Q: How does a small helical binder grip a surface where hydrophobic side chains lie among acidic loops, exposed backbone and an arginine? That is the problem posed by this site on a PspA-associated domain-containing protein from Actinomycetes.

The target sequence is: MIVRILGEGQWEVPEDAVASLNTLDDRVEQAVSQGDQAQLTLALSELLDEVRSVGTPVPDDQLADSDLILPDVDSSLSEVEGLLADSSEGLIPG

The starting minibinder, 64 residues long, is: SPPPEETAAFARLANRLIDETLSLLLGGRVPDARVIFEALAADPRSRDYAEGYEPFYERRARAQ

Here is the predicted structure of the unmutated complex.
């Protein structure tokens, strides 16, 4: 699964690592539901750090389609809410 | 076919432009995103690449 972090790059994430991302995704959804920007920034920081940790960087000179698009850590509540509206499963499928 | 360094340079540009398209869509700036996305889709070198993002683009562009 190829994961893009907007403004940063792409990582190849093994499918068996997706479960750890789903746990962190719940915190992002909770922060948006509560309208808490500080909680959102923290939750995004943890989610994006996990993507960087479990993933392998995709070189930026490869035309690889993203399977998943994640917002930058500084994204607003409304921007993340828009991404969540694109999927009933949150930011991470499963 | 183009030299390898030109192919890599184009790929970096296209990757940057698609990232900008997605960022603009996320921020609600649909007309600006459309200009970039349509340019990527019209170029044979990036057309298949742009088409991979079409579901995200259509969902966001139509919501506006």
């Amino acid at each position: 699964m190829i994961v893009r972090i907007l403004g940063e790059g792409q990582w190849e994430v093994p499918e068996d690592a997706v479960a750890s991302l789903n746990t962190l995704d719940d915190r992002v959804e909770q922060a948006v539901s509560q309208g808490d920007q500080a909680q959102l920034t923290l939750a995004l920081s943890e989610l994006l750090d996990e993507v960087r940790s479990v993933g392998t960087p995709v070189p930026d000179d490869q035309l690889a389609d993203s399977d998943l698009i994640l917002p930058d850590v500084d994204s607003s509540l409304s921007e993340v809410e828009g991404l969540l509206a694109d999927s009933s499963e949150g930011l991470i499928p499963g | 076919s183009p030299p390898p360094e030109e192919t890599a340079a184009f790929a970096r540009l296209a990757n940057r432009l698609i990232d900008e398209t997605l960022s603009l869509l996320l921020g609600g700036r649909v007309p600006d995103a459309r200009v970039i996305f349509e340019a990527l889709a019209a170029d044979p070198r990036s057309r298949d690449y742009a088409e991979g993002y079409e579901p995200f683009y259509e969902r966001r562009a139509r919501a506006q």

A: It has to cover the nonpolar patches while finding partners for the polar groups between them. All structures and changes in binding described here are predictions, not measurements. On binder helix 1, Asn15 and Asp19 engage target Arg4, while Leu22 and Leu26 meet hydrophobic side chains. Binder helix 3 sets Tyr49 and Tyr53 against the target loop running from Asp60 to Asp67.

Q: What happens with valine in place of binder Leu22?

A: The modelled interface deteriorates. Valine still touches target Leu6 and Ile69, as leucine does, but it is shorter and probably fills the space less well. Its branching near the backbone also suits a helix less.

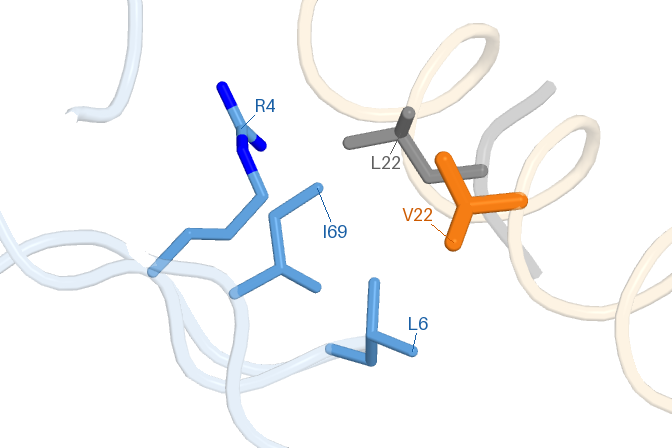
Valine (orange) replaces binder Leu22 (gray) beside target Arg4, Leu6 and Ile69 (blue). In every panel, a dashed line is a polar contact in that particular model; the text follows the consensus of the predictions, so the two can differ.

Q: And arginine in place of Tyr49, on binder helix 3?

A: The calculation disfavors it. Tyrosine hydrogen-bonds to target Arg4 and rests against Leu63 and Ala64. Arginine keeps target Leu63 and forms a salt bridge with Asp65, but gives up Arg4 and Ala64. Binder Asn15 also loses its bond to target Arg4, so the new charge pair apparently does not repay the losses.

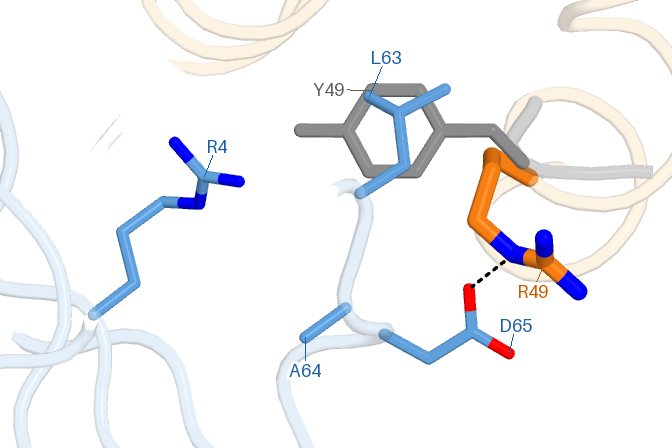
Arginine replaces binder Tyr49 near target Arg4, Leu63, Ala64 and Asp65.

Q: What about lysine in place of Tyr53, one turn along?

A: This design is disfavored too. The tyrosine hydrogen-bonds to target Arg4 and Ser66 and to the loop backbone, while lying against Asp65, Ser66 and Ile69. Lysine pairs with target Asp65 and retains Ile69 and the Ser66 backbone, but the rest of that network goes, as do the links from binder Asp19 and Tyr49 to target Arg4. A flexible amine seems a poor substitute for a hydroxyl held on a rigid ring.

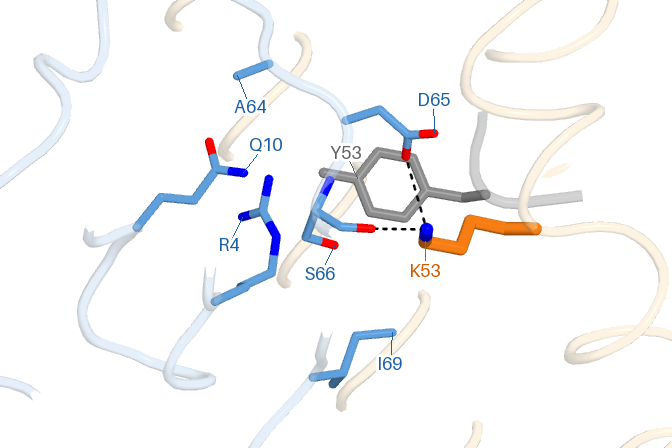
Lysine replaces binder Tyr53 among target Arg4, Gln10, Ala64, Asp65, Ser66 and Ile69.

Q: How does lysine in place of binder Arg59 fare?

A: The modelled interface is essentially unchanged, and the starting design remains the current lead. Either side chain reaches from helix 3 to target Asp86, and both are long and positive, which may explain the tie.

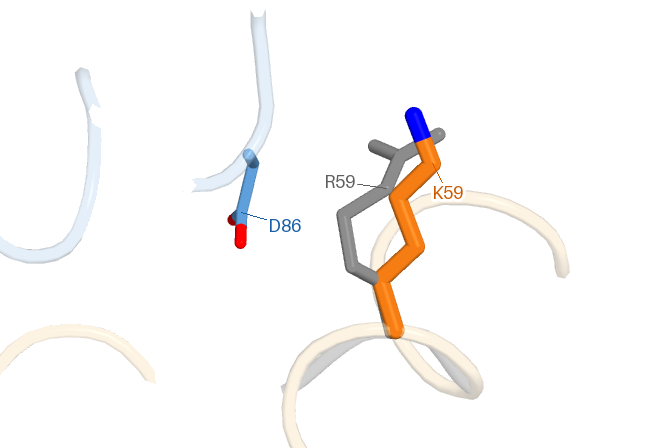
Lysine replaces binder Arg59 next to target Asp86.

Q: Suppose helix 3 takes tryptophan in place of Tyr49, arginine in place of Gly52 and isoleucine in place of Phe56?

A: Together they are disfavored by the calculation. Binder Arg52 gains a salt bridge to target Asp65, which glycine only grazes. However, tryptophan loses the tyrosine's hold on target Arg4, Leu63 and Ala64, and isoleucine meets target Asp86 where phenylalanine covers Ile69 and Leu83. Lost hydrophobic packing is a plausible cause, though no single mutation can be blamed.

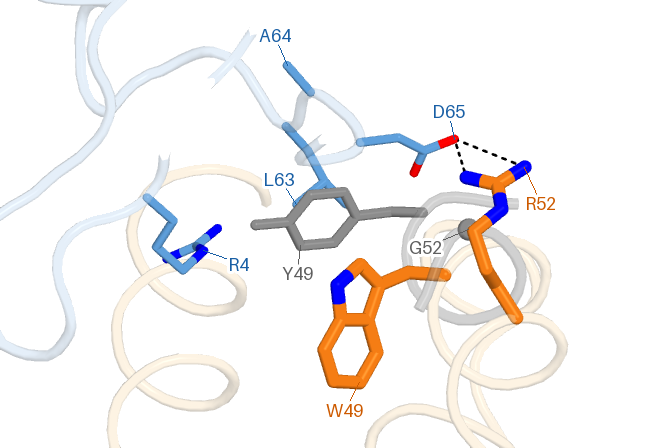
Tryptophan and arginine replace binder Tyr49 and Gly52 near target Arg4, Leu63, Ala64 and Asp65.

Q: What does glutamate in place of binder Asp48 do?

A: It makes no appreciable difference to the calculation and is not kept. This helix 3 position retains its charge, and neither acid has a lasting contact with the target.

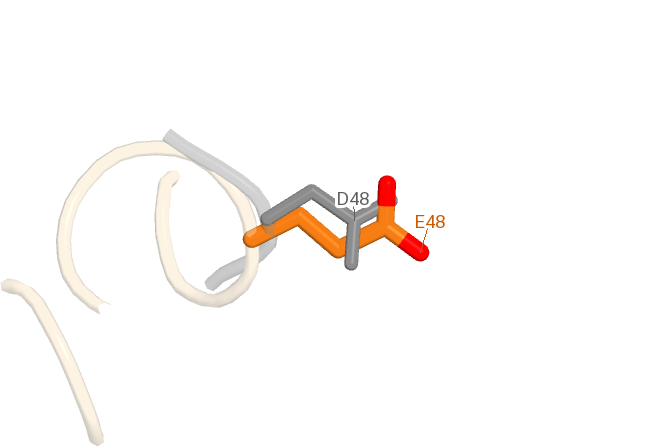
Glutamate replaces binder Asp48, with no target residue close enough to show.

Q: And tryptophan in place of Leu22, phenylalanine in place of Arg45 and aspartate in place of Arg59?

A: The modelled interface deteriorates sharply. Tryptophan keeps leucine's partners, target Leu6 and Ile69, and binder loop position 45 only brushes target Leu63 either way. Binder Asp59, though, puts a negative charge beside target Asp86. Repulsion there and crowding by the bulky tryptophan are both possible, and this design cannot separate them.

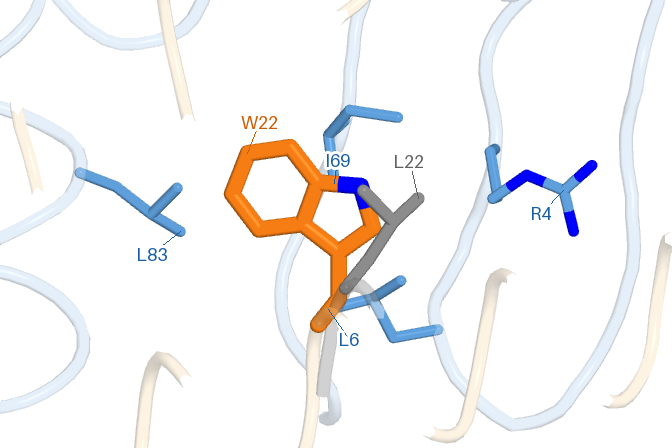
Tryptophan replaces binder Leu22 near target Arg4, Leu6, Ile69 and Leu83.

Q: What comes of threonine in place of binder Tyr49?

A: It is disfavored by the calculation. Threonine has a hydroxyl too, but appears too short to use it here. The hydrogen bond to target Arg4 disappears, and packing against target Leu63 and Ala64 dwindles to a glancing touch.

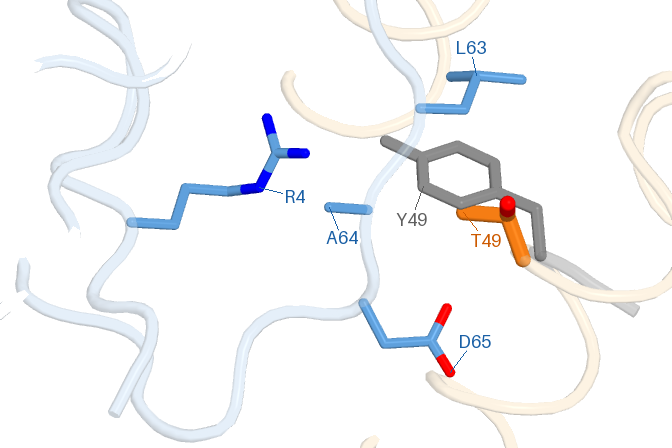
Threonine replaces binder Tyr49 opposite target Arg4, Leu63, Ala64 and Asp65.

Q: How about phenylalanine in place of binder Leu22?

A: The modelled interface improves, and this design becomes the current lead. The partners are still target Leu6 and Ile69, so the larger, flat ring probably covers them more fully. Elsewhere, binder Arg12 and Asn15 gain hydrogen bonds to the target backbone at Asp60 and Gln62, respectively, although helix 3 loses contacts with target Gly82 and Leu83.

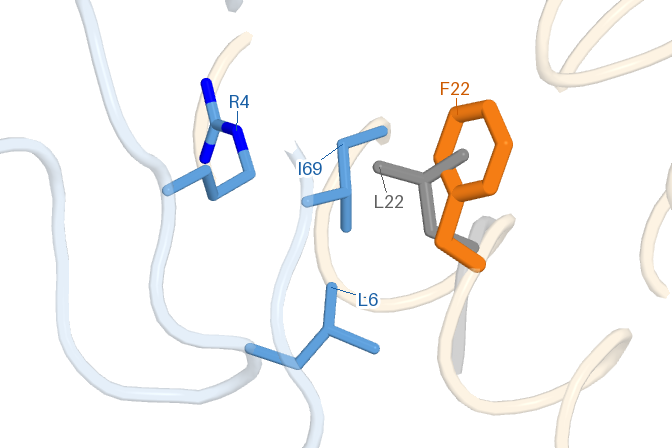
Phenylalanine replaces binder Leu22 beside target Arg4, Leu6 and Ile69.

Q: What if helix 1 carries isoleucine in place of Ala11, tyrosine in place of Phe22 and lysine in place of Leu26?

A: The calculation strongly disfavors this design. It cannot place the binder reliably, so the new contacts are unknown. In the current lead, Ala11 nestles against target Asp61, Gln62 and Leu63, Phe22 against target Leu6 and Ile69, and Leu26 against target Glu79 and Leu83. Extra bulk at the first position or polar groups at the others could spoil that fit.

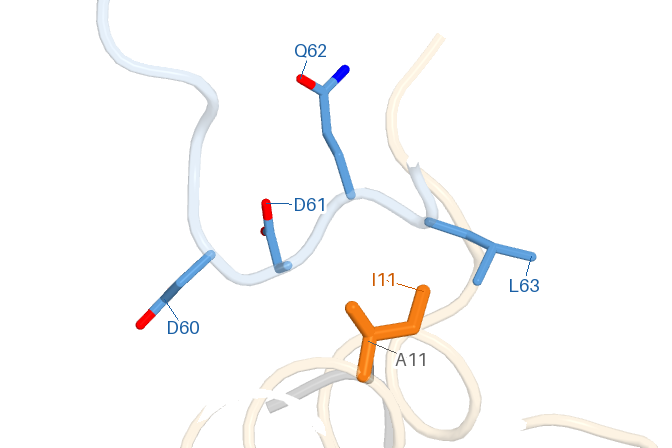
Isoleucine replaces binder Ala11, shown with target Asp60, Asp61, Gln62 and Leu63.

Q: And tryptophan in place of binder Tyr49, by itself?

A: Relative to the current lead, the modelled interface deteriorates. Tryptophan still reaches target Leu63 but loses Ala64 and the hydrogen bond to Arg4, suggesting that an aromatic ring alone does not reproduce what tyrosine does.

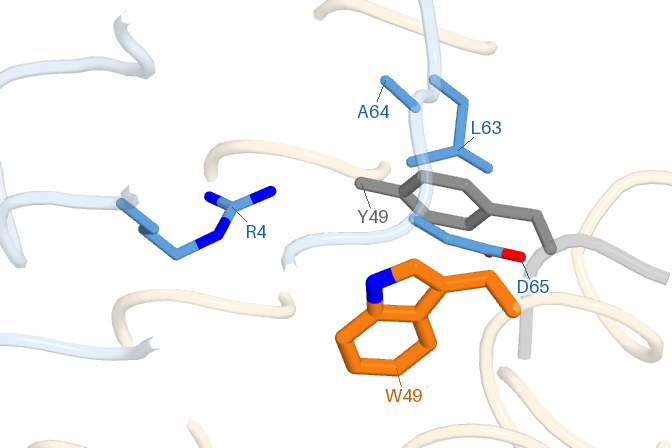
Tryptophan replaces binder Tyr49 near target Arg4, Leu63, Ala64 and Asp65.

Q: What about tryptophan in place of Tyr49 with arginine in place of Glu54 and histidine in place of Phe56?

A: This combination is favored by the calculation, and all three mutations join Phe22 in the current lead. Tryptophan lacks tyrosine's bond to target Arg4, but now lies along Leu63, Ala64 and Asp65 and hydrogen-bonds to the Ala64 backbone. Histidine keeps target Ile69 and trades phenylalanine's contacts with Asp67 and Leu68 for a bond to the Ser66 backbone. Binder position 54 has no persistent target contact before or after. Since tryptophan alone is disfavored, its fit seems to depend on its companions.

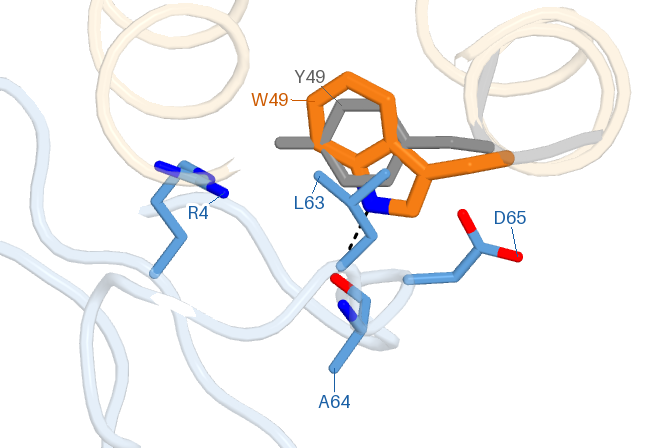
Tryptophan replaces binder Tyr49 alongside target Arg4, Leu63, Ala64 and Asp65.

Q: What follows from serine in place of Pro3, in the binder's opening loop?

A: The modelled interface improves, so the serine is carried forward. Neither residue stays in touch with the target, and the contacts do not explain the gain.

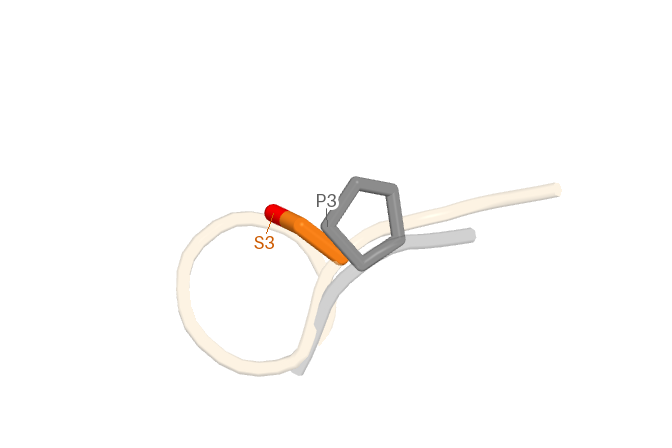
Serine replaces binder Pro3, with no target residue near enough to draw.

Q: How does the binder fare with alanine in place of Arg12, phenylalanine in place of His56 and phenylalanine in place of Arg60?

A: The calculation disfavors the set. Alanine gives up arginine's packing against target Asp60 and Asp61, though its backbone bonds to that of Asp60. Both phenylalanines find hydrophobic partners, including target Ile69, but the hydrogen bonds from binder His56 and Arg60 to the target backbone at Ser66 and Ile69 vanish. Those polar links may matter, but their loss is not isolated here.

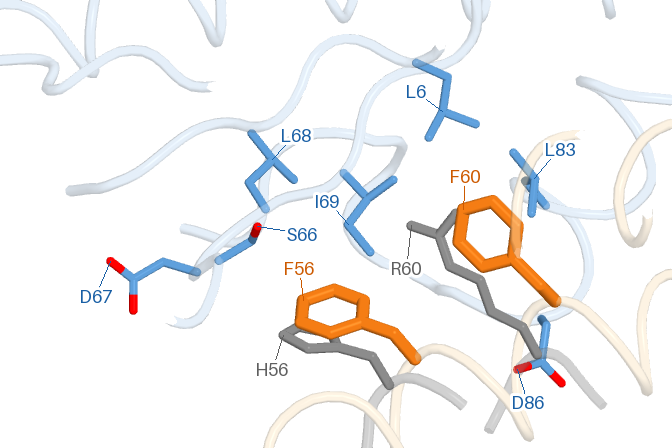
Phenylalanines replace binder His56 and Arg60 near target Ser66, Asp67, Leu68, Ile69 and Leu83.

Q: And valine in place of Arg12, on binder helix 1?

A: The modelled interface holds level, and the current lead keeps its arginine. Valine leans on the same target residues, Asp60 and Asp61, which suggests that a positive charge is dispensable here despite the acidic neighbors.

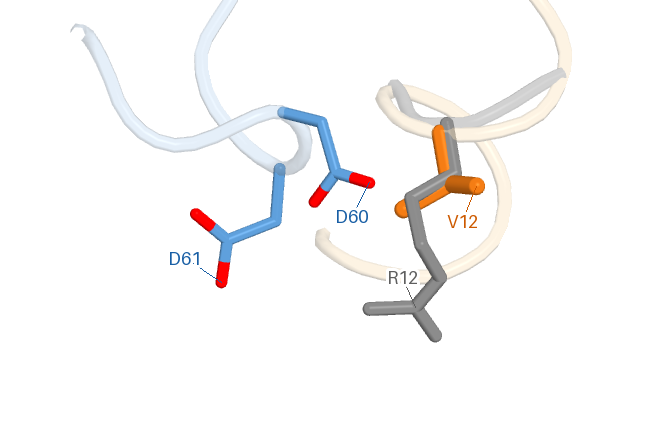
Valine replaces binder Arg12 beside target Asp60 and Asp61.

Q: What happens with aspartate in place of Asn15, tryptophan in place of Leu26 and tyrosine in place of Arg59?

A: There is a large deterioration in the modelled interface. Aspartate forms a salt bridge with target Arg4, but loses asparagine's bonds to the target backbone at Asp60 and Gln62 and sits near the like charge of Asp60. Tryptophan adds target Ser75 and Val80 to leucine's contacts, while tyrosine forfeits arginine's salt bridge with target Asp86. A poorer charge match may outweigh the added packing, though each mutation's share is unknown.

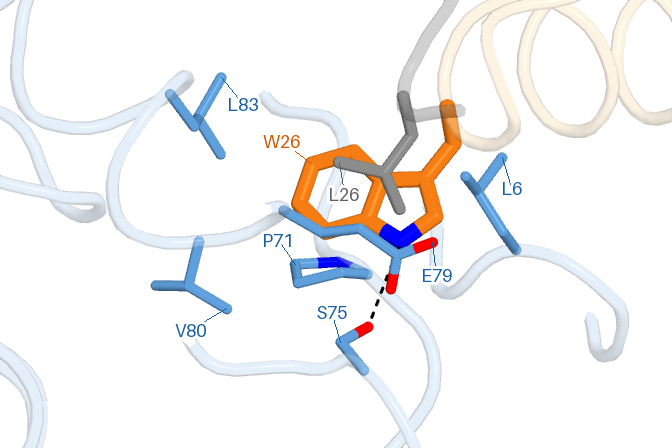
Tryptophan replaces binder Leu26 among target Pro71, Ser75, Glu79, Val80 and Leu83.

Q: What about valine in place of binder Phe22?

A: It is heavily disfavored by the calculation. Valine still meets target Leu6 and Ile69, but binder Trp49 loses its hold on target Leu63 and Ala64. An underfilled patch beneath helix 1 may change how helix 3 sits as well.

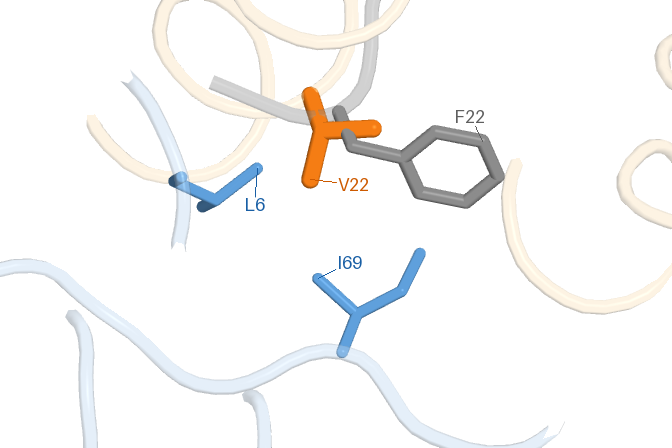
Valine replaces binder Phe22 against target Leu6 and Ile69.

Q: Which design comes out best overall?

A: The one with Ser3, Phe22, Trp49, Arg54 and His56. The calculation favors it by a wide margin over the start, and its interface is predicted with confidence.

Its sequence is: SPSPEETAAFARLANRLIDETFSLLLGGRVPDARVIFEALAADPRSRDWAEGYRPHYERRARAQ

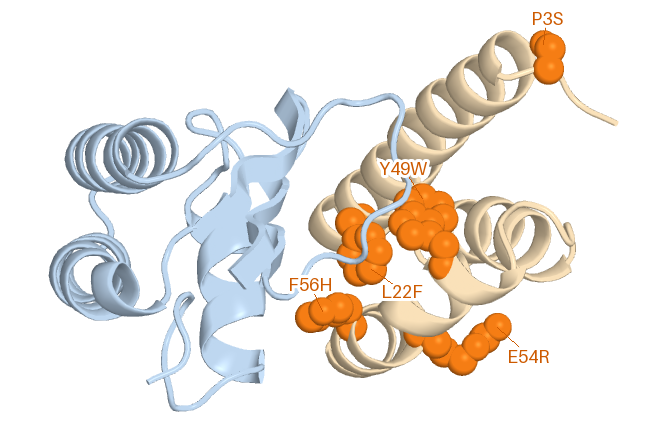
The whole complex shows the target in pale blue and the binder in pale orange, with side chains that differ from the start as orange spheres.

Q: So what does this target want from a binder?

A: On binder helix 1, the predictions favor a substantial hydrophobic side chain at position 22 over target Leu6 and Ile69, with phenylalanine ahead of leucine and valine behind both. The best design also keeps a small Ala11, a nonpolar Leu26, and Asn15 and Asp19 for hydrogen bonding, although none of these is varied alone.

On helix 3, they favor side chains that both pack and hydrogen-bond. That means tyrosine at 53, bridging target Arg4 and Ser66, and either tyrosine at 49 or tryptophan accompanied by Arg54 and His56. Arginine or lysine suits binder position 59, opposite target Asp86. Binder positions 12 and 48 tolerate the single mutations tried, and serine is preferred to proline at 3 for no visible reason.

The predictions argue against shrinking binder position 22 or 49, and against trading the ring at 49 or 53 for a salt bridge. More tentatively, since the evidence comes from combined mutations, they disfavor placing acidic side chains beside target Asp60 or Asp86.